# Changing a minibinder against a Golgi to ER traffic protein 4-like protein

The target, a Golgi to ER traffic protein 4-like protein from Phaseoleae, possibly a single domain: MSRQRSKRAELPPAQENIEKLEKVVNEGNYYGAQQIYKSISARYVSAERYSEALDILHSGACIQLSHAQVTCGAELALLFVETLGKGKIPYDDEILDRLKKIYKLFPRVPLPQHLWDVDDMQQLSENIGNAKTRVEGCSSFLKAAIK

The starting minibinder, 72 residues long: MSEEEEEERREIKFRLELKILLIEELGQQIILEIIFEAKMNGGSKREAISEIESIIRISNSIIEKLKKRINS

Here is the predicted structure of the unmutated complex.
Amino acid sequence: MSRQRSKRAELPPAQENIEKLEKVVNEGNYYGAQQIYKSISARYVSAERYSEALDILHSGACIQLSHAQVTCGAELALLFVETLGKGKIPYDDEILDRLKKIYKLFPRVPLPQHLWDVDDMQQLSENIGNAKTRVEGCSSFLKAAIK
Amino acid sequence: MSEEEEEERREIKFRLELKILLIEELGQQIILEIIFEAKMNGGSKREAISEIESIIRISNSIIEKLKKRINS
Repeated sequence: MSRQRSKRAELPPAQENIEKLEKVVNEGNYYGAQQIYKSISARYVSAERYSEALDILHSGACIQLSHAQVTCGAELALLFVETLGKGKIPYDDEILDRLKKIYKLFPRVPLPQHLWDVDDMQQLSENIGNAKTRVEGCSSFLKAAIK
Repeated sequence: MSEEEEEERREIKFRLELKILLIEELGQQIILEIIFEAKMNGGSKREAISEIESIIRISNSIIEKLKKRINS
């Protein structure tokens, strides 16, 4: 039992970081949160605290994607998969469910008929460009997880 | 069943489940390209829709075969 106020964990429990970073993302600072997600998860990986690194990366991927931040979310999703490999984490139903949750949070691709009804060619090009970015990010993530 | 055999079966199921999701994503990519090309080049909407329906049917057929492998 610790009695000292000066006690410090070099790496606190992952939940403290998750809660702080979720607030940063909810405030709209997506890029600032992204840099912290990457640096803190790397510190947990270096300490061989893979479960905590995975929790941070999973939380970050999910919340960035839920805010339509596809580039940020996909990057963290790829780091999540990379960390599974580094920690030699067994591929079981729990991990599959976590990967499926990330997948389901990627923004939806517009239905083909909705795209066809767009008359403004500038708007159409933007909609297709955004959808392609989303599909490429999601497929890269899935390809990495299959390996 | 040994623990090693059970673990191998879980890994096979794991990868098959993810392959199903990947097929859906690649199908969407092809569909987006069909729409963009047809609209940019003044192509036939009816022909584009026919191609999209064919991609969906092929994708669904492959997905159903993978689902059967997961359950067999």

The site was largely helical. The binder's first helix ran from target Tyr91, Leu96 and Ile146, past Tyr103 and Arg134, to Pro112 and Trp116, where its second helix also touched.

All structures and outcomes here were computed, not measured in an assay. Each mutant was made from, and compared with, the best design so far, called the incumbent. Changed positions are always the binder's.

## Leucine 32 to alanine

Predicted binding deteriorated after this change. Leu32, in the first helix, had packed against target Val109, Ala131 and Lys132, whereas alanine only grazed Ile128. A methyl group was probably too short to fill that space.

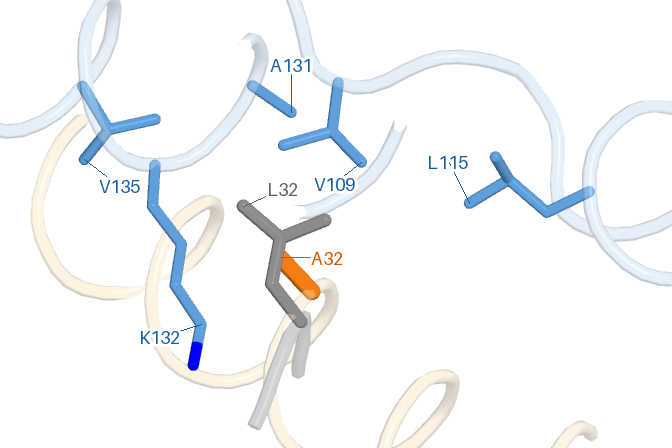
Leucine 32 to alanine near target Val109, Ala131 and Lys132, with the old side chain gray, the new one orange and target residues blue. Throughout, dashed lines are the polar contacts of just the one model drawn; only those that persist from model to model count as bonds in the text.

## Glutamate 17 to phenylalanine

With Phe17, the target was expected to be held more weakly. The ring kept glutamate's packing on target Leu96 and Lys100 but could not form its salt bridge to Lys100. Binder Lys13 also lost its bridge to target Asp93, so lost charge pairing was a plausible cause.

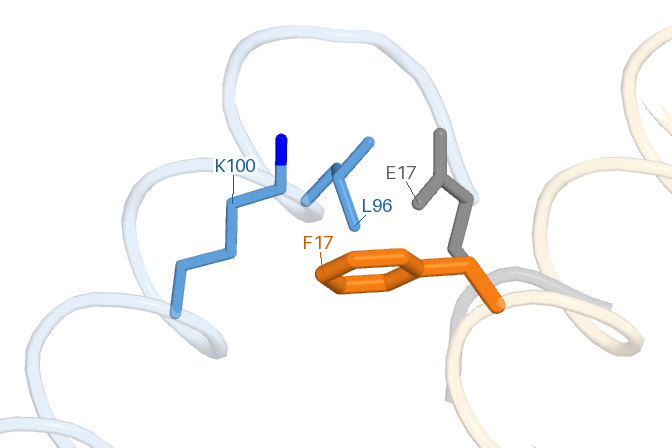
Glutamate 17 to phenylalanine beside target Leu96 and Lys100.

## Glutamate 11 to leucine, glutamate 25 to phenylalanine, alanine 38 to leucine

This mutant was predicted to bind far more weakly than the incumbent. Leu11 packed on target Tyr91, and Leu38 stayed against Trp116. Phe25 touched more of the target but gave up glutamate's hydrogen bond to Tyr103 and salt bridge to Arg134. Leaving that arginine unpaired may have been costly, though no change was isolated.

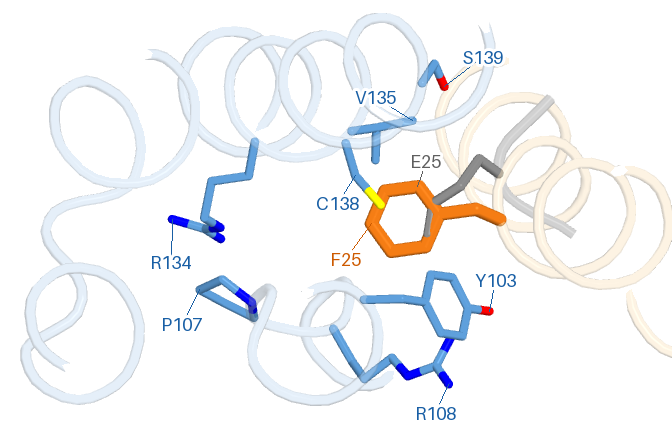
Glutamate 25 to phenylalanine among target Tyr103, Arg134, Val135 and Cys138.

## Phenylalanine 14 to glutamine, arginine 15 to valine, lysine 45 to leucine

The modelled interface came out worse than the incumbent's. Gln14 hydrogen-bonded to the backbone of target Tyr91 but lost the ring's contacts with Ile95 and Leu99. Val15 could not replace arginine's hydrogen bonds to the backbone of target Ile146 and Lys147. Leu45, in the second helix, still met Trp116. The losses at 14 and 15 were both possible causes.

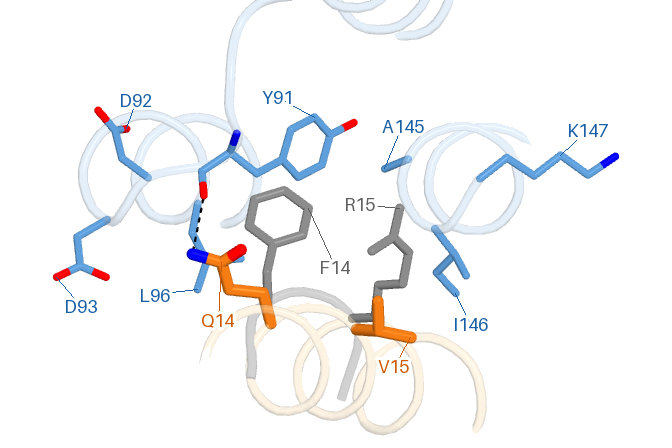
Phenylalanine 14 to glutamine and arginine 15 to valine near target Tyr91, Leu96, Ile146 and Lys147.

## Isoleucine 52 to leucine

With Leu52 in place, the modelled target was engaged far worse. Ile52, in the second helix, had only brushed target Pro112, and leucine made no lasting contact, so direct contacts did not explain the drop. Binder Glu25 lost its hold on target Tyr103, suggesting that the altered branching shifted how the helices sat.

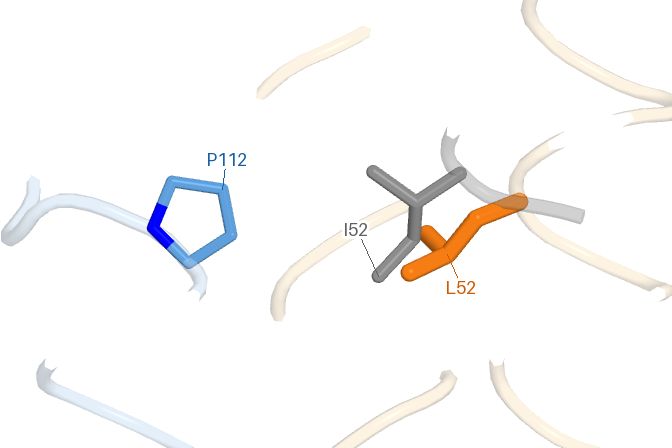
Isoleucine 52 to leucine near target Pro112.

## Glutamate 11 to tryptophan

Once Trp11 was introduced, the design became a weaker predicted binder. The indole packed on target Tyr91, which glutamate had scarcely reached, but binder Arg15 lost its hydrogen bond to the target's Lys147 backbone. Bulk at this edge may have disturbed its neighbour.

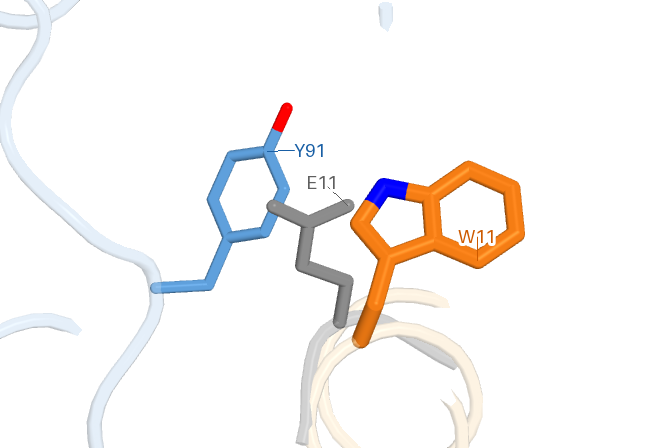
Glutamate 11 to tryptophan beside target Tyr91.

## Glutamate 25 to isoleucine, glutamine 28 to leucine, alanine 38 to serine

Computed binding declined after these changes, and the binder adopted a different pose. Ile25 lay on target Ala131 and Lys132, away from Tyr103 and Arg134. Leu28 left Val109 and just grazed Val135, while Ser38 lost Trp116. Removing the acid may have freed the helix to move, but the changes were not separated.

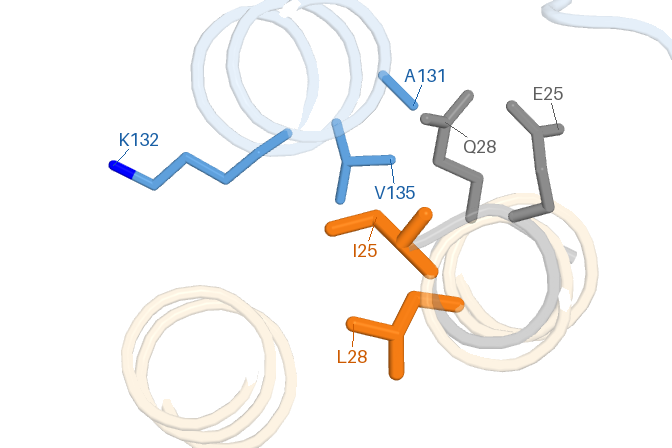
Glutamate 25 to isoleucine and glutamine 28 to leucine near target Ala131, Lys132 and Val135, with the old binder laid onto the new pose.

## Leucine 21 to methionine, glutamate 24 to proline, alanine 38 to proline

This mutant was expected to hold the target less tightly. Met21 kept leucine's contacts with target Tyr103 and Leu142 and added Lys100. Pro24 lost the hydrogen bond to Tyr103, and Pro38 lost Trp116. Proline lacks the amide hydrogen that a helix uses, so two in the main binding helix were likely suspects.

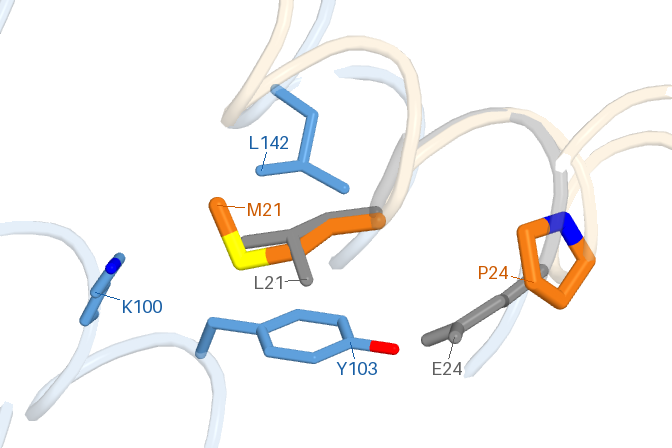
Leucine 21 to methionine and glutamate 24 to proline near target Lys100, Tyr103 and Leu142.

## Arginine 15 to lysine, glutamate 25 to aspartate, isoleucine 55 to valine

This mutant was predicted to bind more strongly and became the incumbent. Asp25 kept the salt bridge to target Arg134 and the packing on Cys138, trading Tyr103 for Val135 and a hydrogen bond to the Ser139 backbone. Lys15 retained only arginine's packing on Ile146, and position 55, in the second helix, stayed off the target. The shorter acid may have fitted better, but credit belonged to the set.

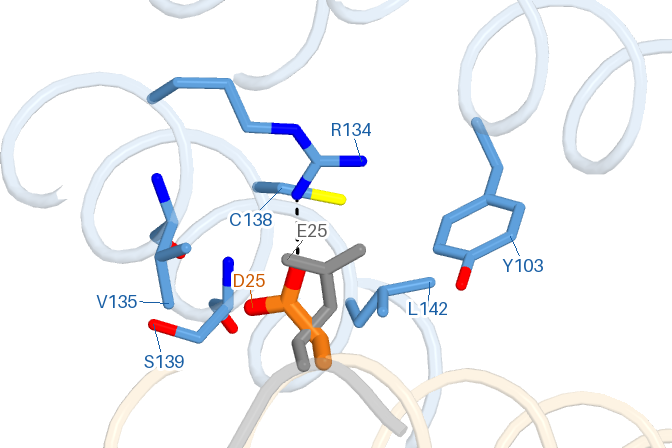
Glutamate 25 to aspartate among target Tyr103, Arg134, Val135, Cys138 and Ser139.

## Leucine 21 to lysine, glutamine 28 to phenylalanine, alanine 38 to leucine

The predicted interface was far poorer than the incumbent's, and no reliable placement emerged from which to read contacts. The original residues had packed on target Tyr103 and Leu142, on Val109, and on Trp116, respectively. A charge at the hydrophobic position 21, or bulk at the other two, could have been responsible.

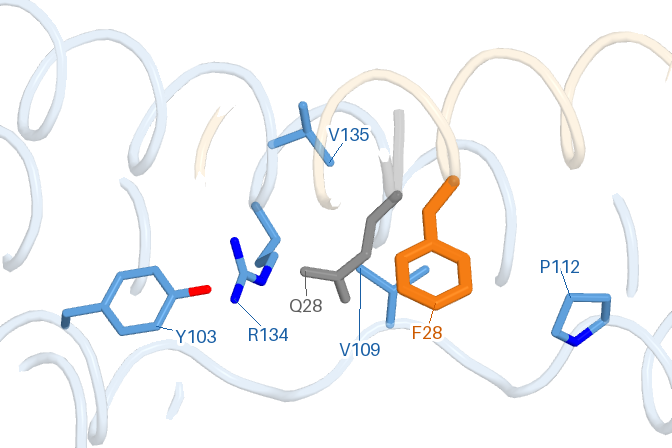
Glutamine 28 to phenylalanine near target Val109, Pro112 and Val135.

## Glutamine 29 to phenylalanine

With Phe29 in place, the target was engaged about as well in the model, and the incumbent stayed. The ring kept glutamine's contact with target Val135 and added Lys132, but the extra packing brought no evident benefit.

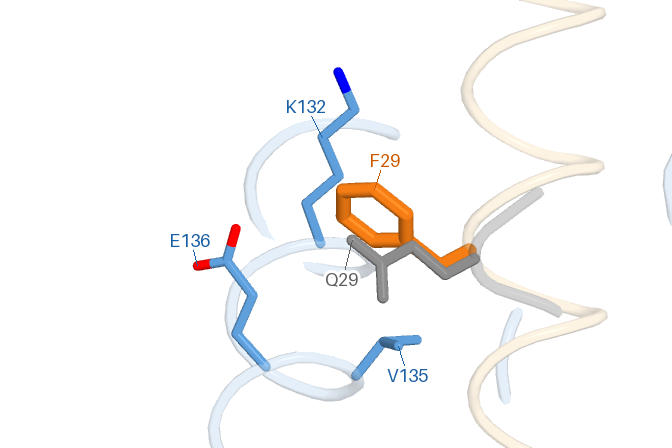
Glutamine 29 to phenylalanine beside target Lys132 and Val135.

## Leucine 21 to phenylalanine

This change made the design a much weaker predicted binder. Phe21 still met target Tyr103 and Leu142 and also reached Lys100, but binder Glu17 and Leu18 both lost their packing on target Leu96. The rigid ring may have propped the helix away from the surface.

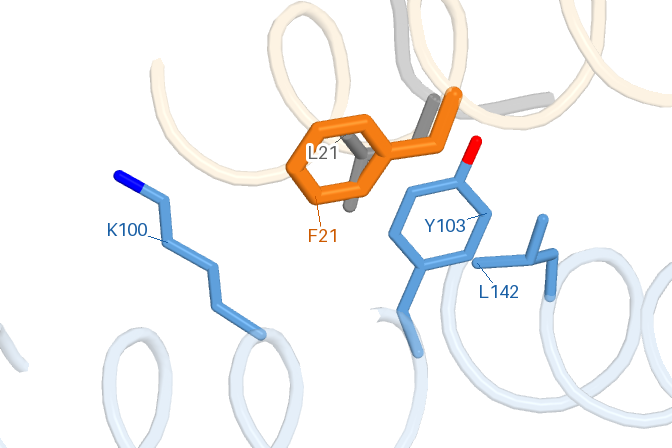
Leucine 21 to phenylalanine among target Lys100, Tyr103 and Leu142.

## Lysine 39 to isoleucine

Modelled binding deteriorated with Ile39. Lysine had packed on target Trp116 and Leu124 and hydrogen-bonded to the Trp116 backbone. Isoleucine kept Leu124 and added Met121 and Ile128, but left Trp116. The hydrophobic gains apparently did not repay the loss of that long, polar-tipped anchor.

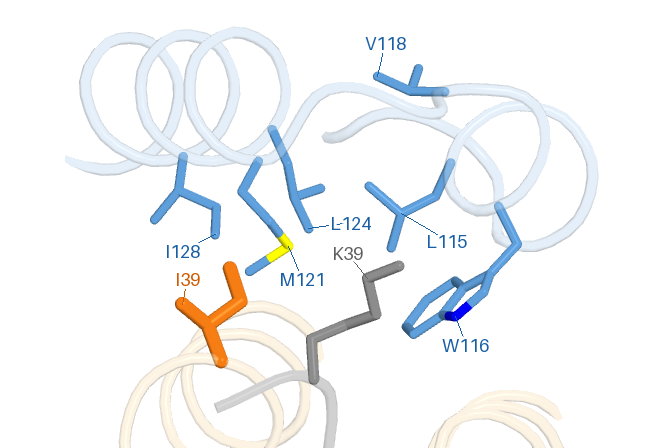
Lysine 39 to isoleucine among target Trp116, Met121, Leu124 and Ile128.

## Phenylalanine 14 to isoleucine

With Ile14, the target was expected to be held more tightly, and the change was carried forward. Isoleucine kept target Tyr91 and Leu96, released Ile95 and Leu99, and added Asp92. Binder Arg10 also reached Asp92, and Lys15 gained a hydrogen bond to the target's Lys147 backbone. A smaller, still hydrophobic side chain probably let this end settle. Since the earlier glutamine had also released Ile95 and Leu99, that loss alone seemed an unlikely explanation for its mutant's decline.

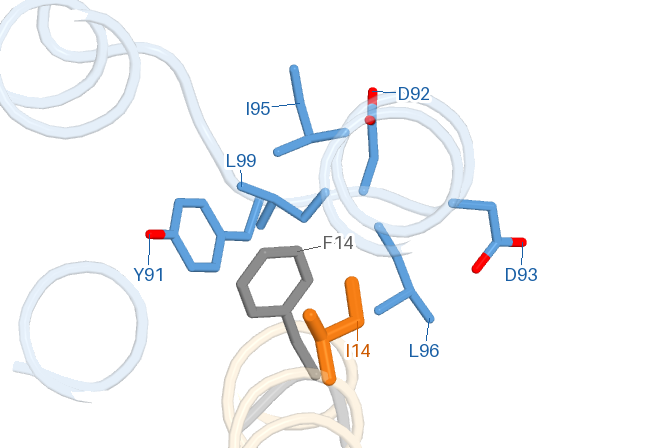
Phenylalanine 14 to isoleucine near target Tyr91, Asp92, Leu96 and Leu99.

## Glutamine 28 to aspartate

Predicted binding was on par with the incumbent's, and the change was not kept. Aspartate packed on target Val109 as glutamine had, while binder Phe36 gained a contact with target Ser125. The position seemed to tolerate either polar side chain.

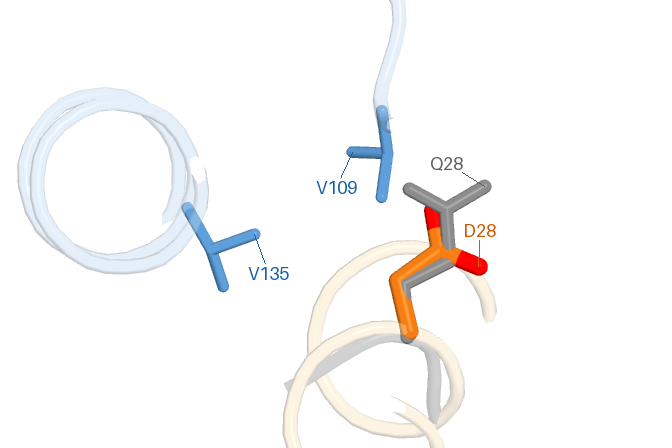
Glutamine 28 to aspartate near target Val109 and Val135.

## Glutamate 11 to lysine, glutamate 17 to isoleucine, leucine 18 to phenylalanine

The computed interface was far worse than the incumbent's. Lys11 lost target Tyr91, and Ile17 kept Leu96 but forfeited the salt bridge to Lys100. Phe18 stayed among Leu96, Leu99 and Ile146, exchanging Ala145 for Leu142. Binder Arg10 and Ile14 both let go of target Asp92. The missing bridge echoed the Phe17 mutant, though crowding at 18 may also have contributed.

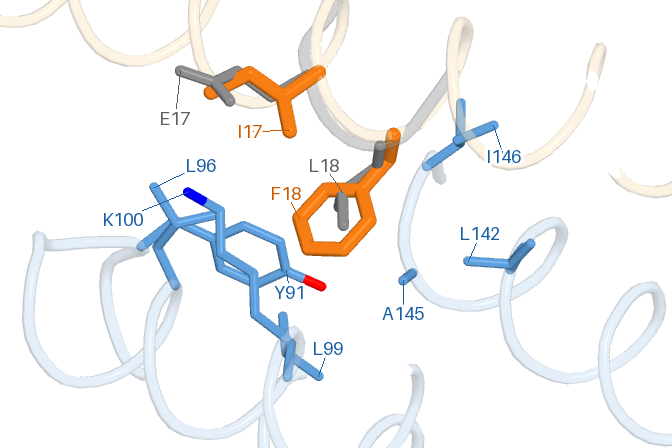
Leucine 18 to phenylalanine and glutamate 17 to isoleucine near target Leu96, Leu99, Lys100 and Ile146.

## The best design and what the target favored

The best design carried phenylalanine 14 to isoleucine, arginine 15 to lysine, glutamate 25 to aspartate and isoleucine 55 to valine. It was predicted to bind far better than the start, with a confidently modelled interface.

Its sequence: MSEEEEEERREIKIKLELKILLIEDLGQQIILEIIFEAKMNGGSKREAISEIESVIRISNSIIEKLKKRINS

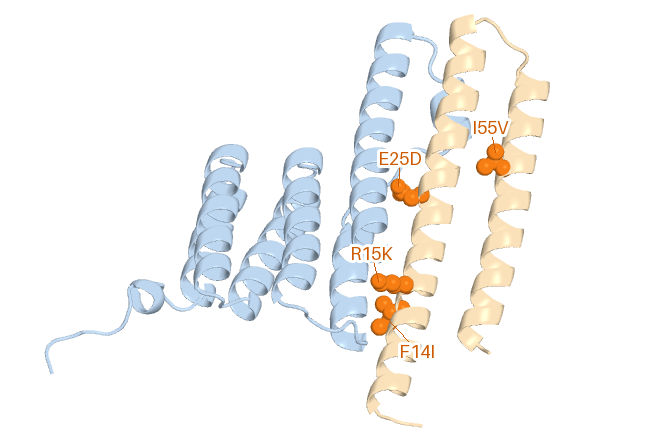
The final complex, with the target pale blue, the binder pale orange and side chains that differ from the start as orange spheres.

The predictions favored aliphatic side chains along the binder's first helix: Ile14 against target Tyr91 and Leu96, Leu21 against Tyr103 and Leu142, and Leu32 against Val109, Ala131 and Lys132. Binder Leu18, Leu22 and Ile35 completed this hydrophobic face, although none was tested alone.

They also favored acids at binder positions 17 and 25, paired with target Lys100 and Arg134, and long basic residues at 15 and 39, reaching the target backbone at Ile146 and Lys147 and at Trp116. Positions 28 and 29 allowed some variation without gain.

Changes to avoid, by these predictions, were aromatic rings at 11, 17 or 21, alanine at 32, isoleucine at 39 and leucine at 52. Helix prolines, hydrophobic residues at 25 and replacements for Ala38 also fared poorly, but only in combinations. Added packing did not appear to make up for a lost salt bridge or backbone hydrogen bond.